A phenylalanine stands out from a short, alanine-rich helix on the target, a bacterial minor tail protein. That helix and the neighbouring loops and strands form the site for a 93-residue helical minibinder.

Target sequence: MPKMTNAFREAVAVAATGQGSWISLHTADPTTVGNNEVTGGSPAYARKQTTWTAGSSDGTVVGTEVEFDVPAGTFTHISCWTAVTGGTFQWSQSISGTTFPGQGKLRITPMFSVPQGV

Starting binder: LHKIYEHMAELESLKPSERGKIIRVLRKLAKEMRKEFPDNFDVMILAGALEKFAKIFEEIESEKDLKNLVKNLKLFAKSLEAFFKEMEEEASQ

Every complex here is a model, and every outcome is a prediction drawn from those models rather than a measurement. Each mutant is built on the best design so far and compared with it, beginning with the starting binder. All replacements are in the binder.

Does the I45L, D65Q mutant at least match the starting design in predicted binding? Binder Ile45 rests against target Phe8, while Asp65 lies against target Trp22 and hydrogen-bonds to it.

Result: No, it falls far short, and the model cannot place it reliably. Both replacements are conservative, but leucine branches differently and glutamine is longer and uncharged, so either could upset a close fit.

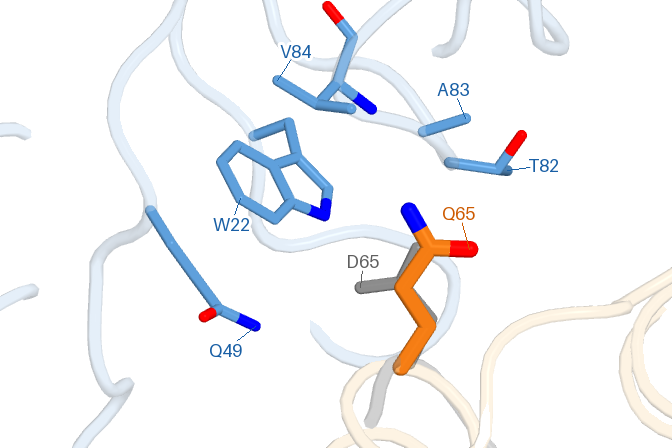
D65Q near target Trp22, Gln49 and Thr82, with the old side chain in gray, the new one in orange and target residues in blue. These views use one predicted model apiece and draw its polar contacts as dashes; the text counts only contacts that most of the models share.

Is predicted binding preserved, improved or reduced by F53I with L75P? Binder Phe53 covers target Ala15, Gly18 and Gln19, and Leu75 touches target Val14.

Result: Greatly reduced, with no dependable complex. Isoleucine lacks the ring's broad face, and a proline within binder helix 4 probably disrupts its backbone hydrogen bonding.

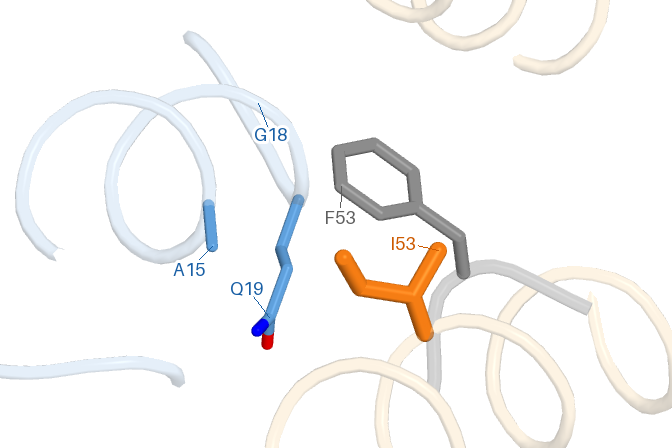
F53I beside target Ala15, Gly18 and Gln19.

Would D42W with D65M give the target a stronger predicted partner? Binder Asp42 sits against target Phe8, and Asp65 bonds to target Trp22.

Result: No, a much weaker one, whose position is uncertain. Tryptophan may be too bulky beside Phe8, and methionine is a poor substitute for a hydrogen-bonding carboxylate.

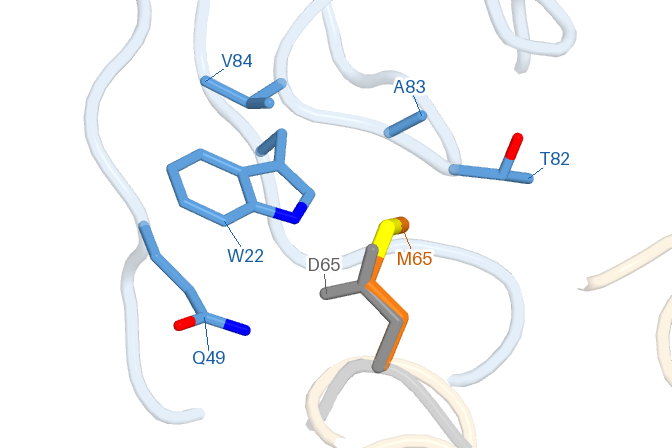
D65M, overlaid on the earlier design's pose, near target Trp22, Thr82 and Ala83.

Is predicted binding impaired by F53V with S79F? Binder Phe53 lies over the end of the target helix, and the small Ser79 fits against target Ala11 and Val14.

Result: Yes, severely, and no trustworthy arrangement emerges. The pair plausibly leaves a gap at position 53 while crowding position 79, where the two helices come close.

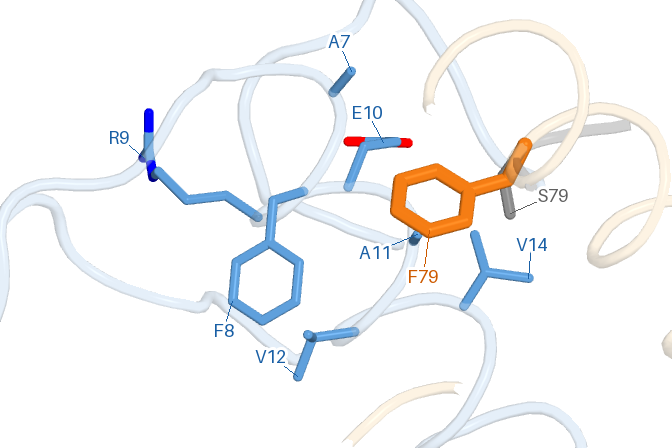
S79F, overlaid on the earlier design's pose, among target Phe8, Glu10, Ala11 and Val14.

Can a mutant carrying F53Y, D65N and F76Y equal the starting design? Binder Phe53 and Phe76 meet at target Ala15, with Phe76 also covering Ala11 and Val14; Asp65 pairs with target Trp22.

Result: No, it is predicted to be far worse and has no clear placement. The added hydroxyls may lack room or polar partners on this largely nonpolar surface, and asparagine also removes a charge.

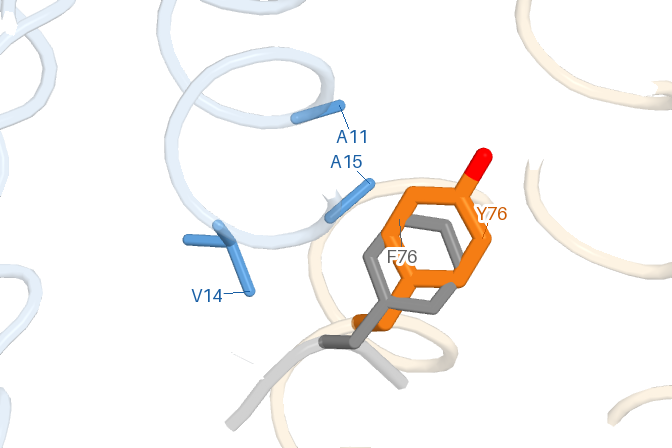
F76Y against target Ala11, Val14 and Ala15.

What happens to predicted binding with M8Q and L75M? Binder Met8, in helix 1, has no lasting contact with the target, and Leu75 touches only target Val14.

Result: It improves, and this mutant becomes the best design so far. Met75 keeps Val14 and extends to target Trp52, Thr53 and Ala54, while Gln8 stays out of the interface. Methionine's long, flexible chain is the likelier cause, since it reaches the adjoining strand, though neither replacement is tested alone.

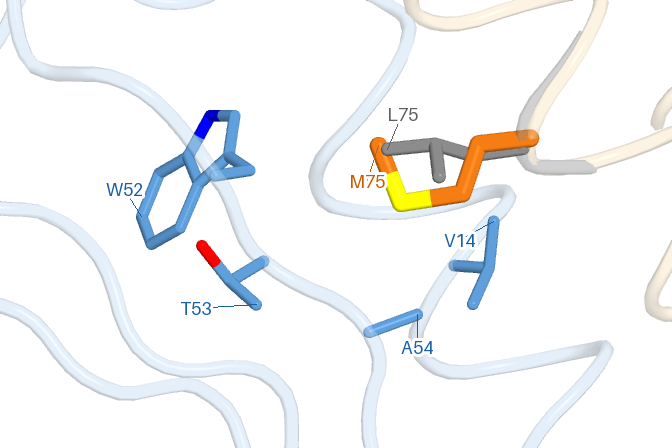
L75M with target Val14, Trp52, Thr53 and Ala54.

Do L46F, K52M and E86A make a stronger predicted partner than the best design so far? Binder Leu46 contacts target Phe8 and Ala11, Lys52 leans on target Gln19, and Glu86 hydrogen-bonds to target Thr5 and touches Ala7.

Result: No, a far weaker one, without a credible docked position. The ring may overfill the space at 46, and alanine cannot keep the bond to Thr5.

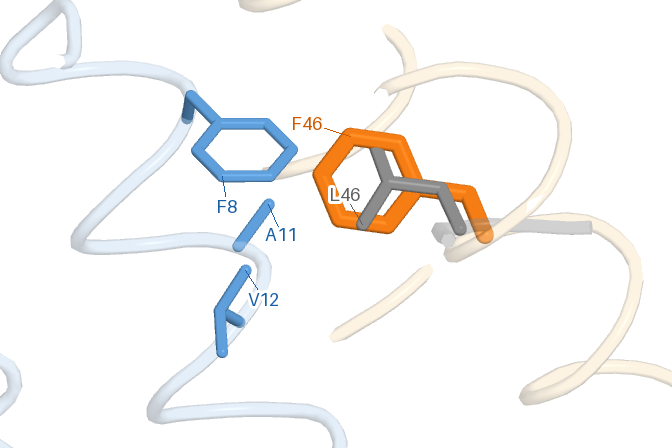
L46F beside target Phe8, Ala11 and Val12.

Does D42I with L46F harm predicted binding? Binder Asp42 and Leu46 both border target Phe8, and Leu46 also reaches Ala11.

Result: Yes, badly, and the modelled complex is unreliable. Phe46 is shared with the previous mutant, which strengthens the suspicion of crowding without clearing Ile42. Extra hydrophobic bulk around Phe8 is no guarantee of a better fit.

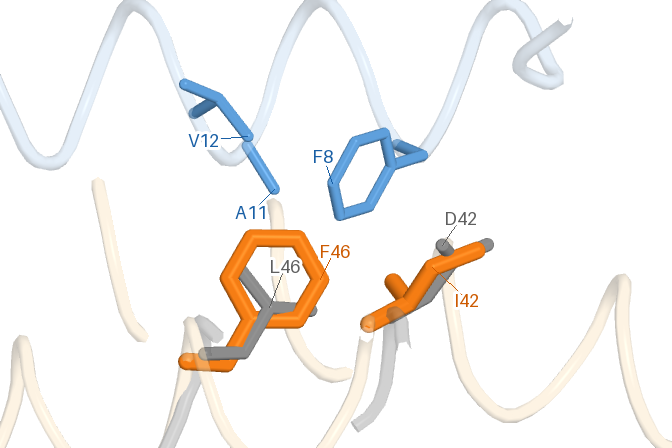
L46F and D42I near target Phe8, Ala11 and Val12.

Is the D42Y, N68L mutant predicted to do at least as well as the best design so far? Binder Asp42 touches target Phe8, and Asn68 hydrogen-bonds to target Ser21.

Result: No, it falls well below, and its placement is unresolved. Leucine cannot bond to the serine, and tyrosine, like tryptophan, may be too large at 42.

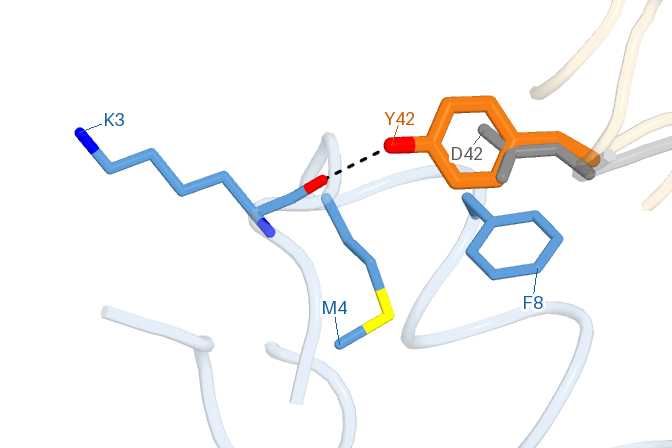
D42Y near target Lys3, Met4 and Phe8.

Which way does predicted binding move with E59S and S79L? Binder Glu59 hydrogen-bonds to target Thr88, and Ser79 nestles against target Ala11 and Val14.

Result: Sharply down, with no convincing complex. Serine may be too short to reach Thr88, and leucine, like phenylalanine, may wedge the helices apart at 79.

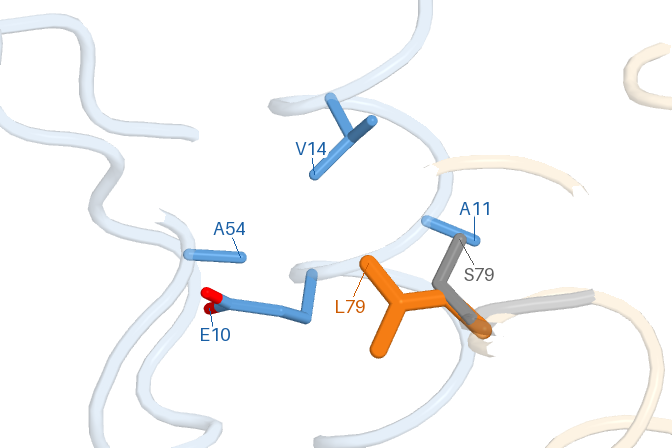
S79L among target Glu10, Ala11, Val14 and Ala54.

Does the target gain a stronger predicted partner from L46F, D65Y and F83M? Binder Leu46 and Phe83 flank target Phe8, also touching Ala11 and Ala7 respectively, and Asp65 bonds to target Trp22.

Result: No, a much weaker one that the model cannot position with confidence. Both sides of the Phe8 contact change along with the Trp22 partner, so the loss cannot be assigned to one replacement.

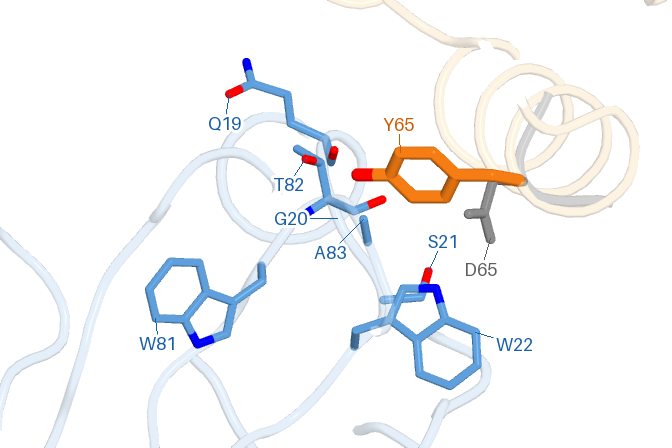
D65Y, overlaid on the earlier design's pose, near target Ser21, Trp22 and Thr82.

Does predicted binding suffer with I45W and I56P? Binder Ile45 contacts target Phe8, and Ile56 contacts target Thr82.

Result: Yes, heavily. Trp45 spreads across target Phe8, Val12 and Ala15, but Pro56 only grazes Gln19. Elsewhere, binder Lys52 loses target Gln19, Phe53 loses Ala15, and Asn72 loses its bond to Ser21. Proline may distort helix 3, or tryptophan may push it aside; a local gain in contact can accompany a poorer interface overall.

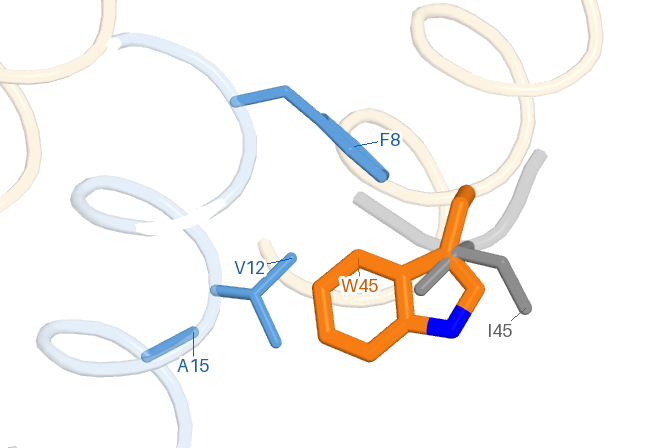
I45W with target Phe8, Val12 and Ala15.

Does A49F with S62D reach the level of the best design so far? Binder Ala49 only brushes target Ala15 and Gln19, and Ser62, in a loop, makes no regular contact.

Result: Yes, it is predicted to surpass it, and both replacements are kept. Phe49 lies across target Val12, Ala15 and Ala16, while Asp62 remains clear of the target. The ring probably fills space that alanine leaves empty, although a contribution from Asp62 cannot be excluded.

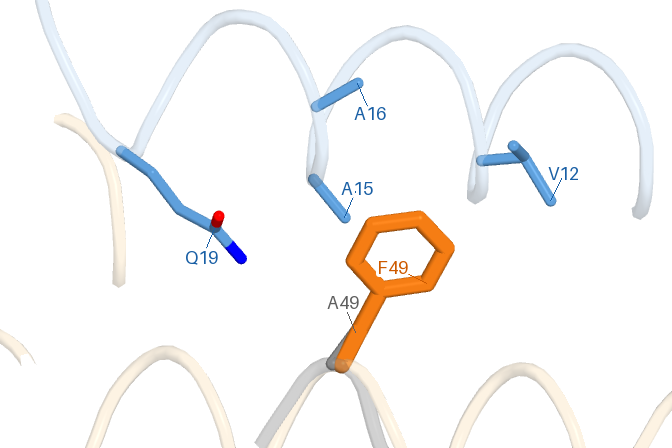
A49F beside target Val12, Ala15, Ala16 and Gln19.

How does predicted binding respond to F49A with D65Y? Binder Phe49 covers target Val12, Ala15 and Ala16, and Asp65 hydrogen-bonds to target Trp22.

Result: It is greatly reduced, and no reliable placement is found. Returning to alanine gives up the ring's coverage, but earlier designs form a defined interface with Ala49. That casts suspicion on losing Asp65, as does the poor showing of every mutant that replaces it.

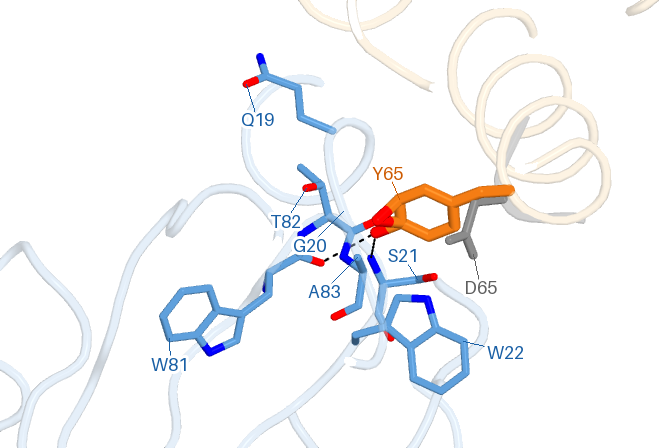
D65Y near target Gln19, Ser21, Trp22 and Thr82.

Would L46T with F53A yield a stronger predicted partner? Binder Leu46 meets target Phe8 and Ala11, and Phe53 spans target Ala15, Gly18 and Gln19.

Result: No, a far weaker one, with its position in doubt. Both side chains shrink, probably hollowing out the nonpolar core of the interface.

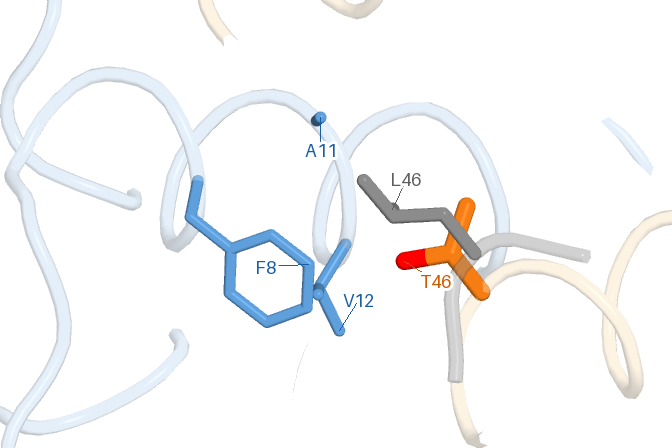
L46T beside target Phe8, Ala11 and Val12.

Is predicted binding impaired by D42P, I56N and E59K? Binder Asp42 touches target Phe8, Ile56 rests on target Gln19 and Thr82, and Glu59 now only skims target Thr88.

Result: Not at all; it is enhanced, and all three replacements carry forward. Pro42 keeps the Phe8 contact, Asn56 hydrogen-bonds to Gln19, and Lys59 remains marginal at Thr88. The backbone of binder Phe53 also gains a bond to Gln19. Better pairing of that glutamine is a plausible cause, and compact proline may suit a position near the start of helix 3, but their shares cannot be separated.

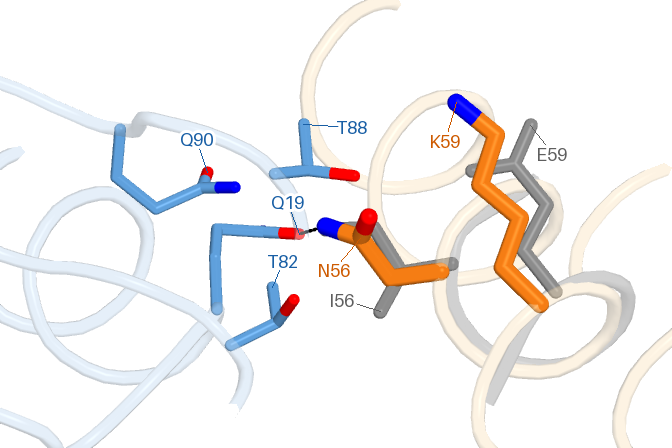
I56N and E59K near target Gln19, Thr82, Thr88 and Gln90.

Can I45V, F53N and S79A together match the best design so far? Binder Ile45 touches target Phe8, and Ser79 meets Ala11 and Val14. Phe53 covers target Ala15, Gly18 and Gln19, bonding to the last through its backbone.

Result: No, predicted binding falls far short. Val45 and Ala79 keep their predecessors' contacts, but Asn53 hardly reaches Gln19, and binder Lys52 loses a hydrogen bond to target Gln90. The missing ring is the likeliest explanation, consistent with the other mutants at 53.

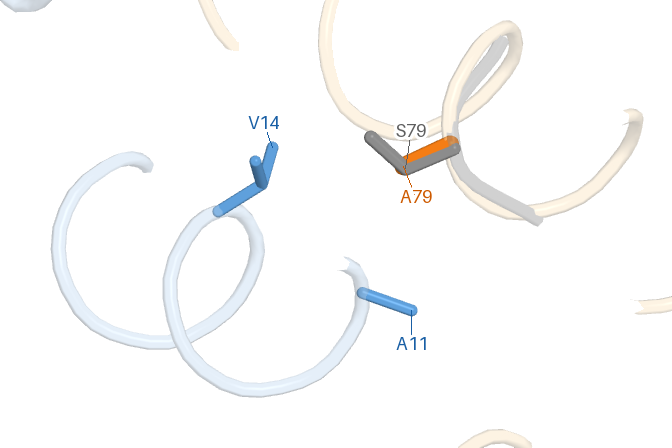
S79A against target Ala11 and Val14.

The best design overall carries M8Q, D42P, A49F, I56N, E59K, S62D and L75M. Its modelled interface is confident, and it is predicted to bind far better than the starting design.

Final binder: LHKIYEHQAELESLKPSERGKIIRVLRKLAKEMRKEFPDNFPVMILAGFLEKFAKNFEKIEDEKDLKNLVKNLKMFAKSLEAFFKEMEEEASQ

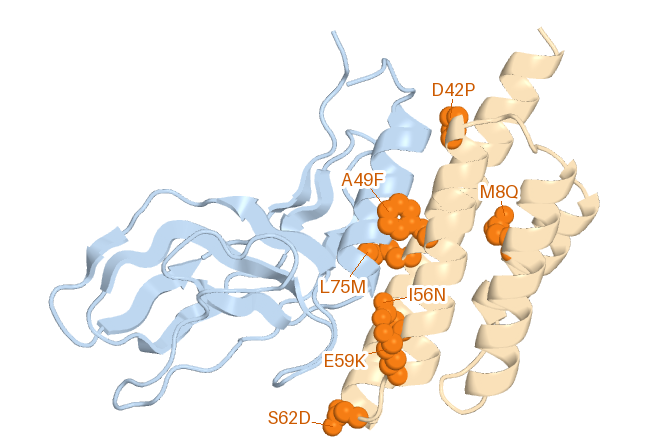
The final complex, with the target in pale blue, the binder in pale orange and side chains that differ from the start as orange spheres.

The predictions favor a closely fitted nonpolar surface along the target helix. Binder Pro42, Ile45, Leu46 and Phe83 surround target Phe8. Phenylalanines at binder positions 49, 53 and 76 cover the small residues from target Ala11 to Gly18, a small side chain at 79 allows close approach, and Met75 extends toward target Trp52.

Around this core, they favor polar partners: binder Asn56 for target Gln19, Asp65 for Trp22, Asn68 and Asn72 for Ser21, Lys52 for Gln90, and Glu86 for Thr5. Asn72 also bonds to the backbone of target Gly18.

Because every mutant combines replacements, the cautions are inferences. The predictions disfavor replacing binder Leu46, Phe53 or Asp65, placing large side chains at 42 or 79, and putting proline at 56 or 75. They favor added bulk where there appears to be room for it, as at 49, with the surrounding hydrogen bonds left intact.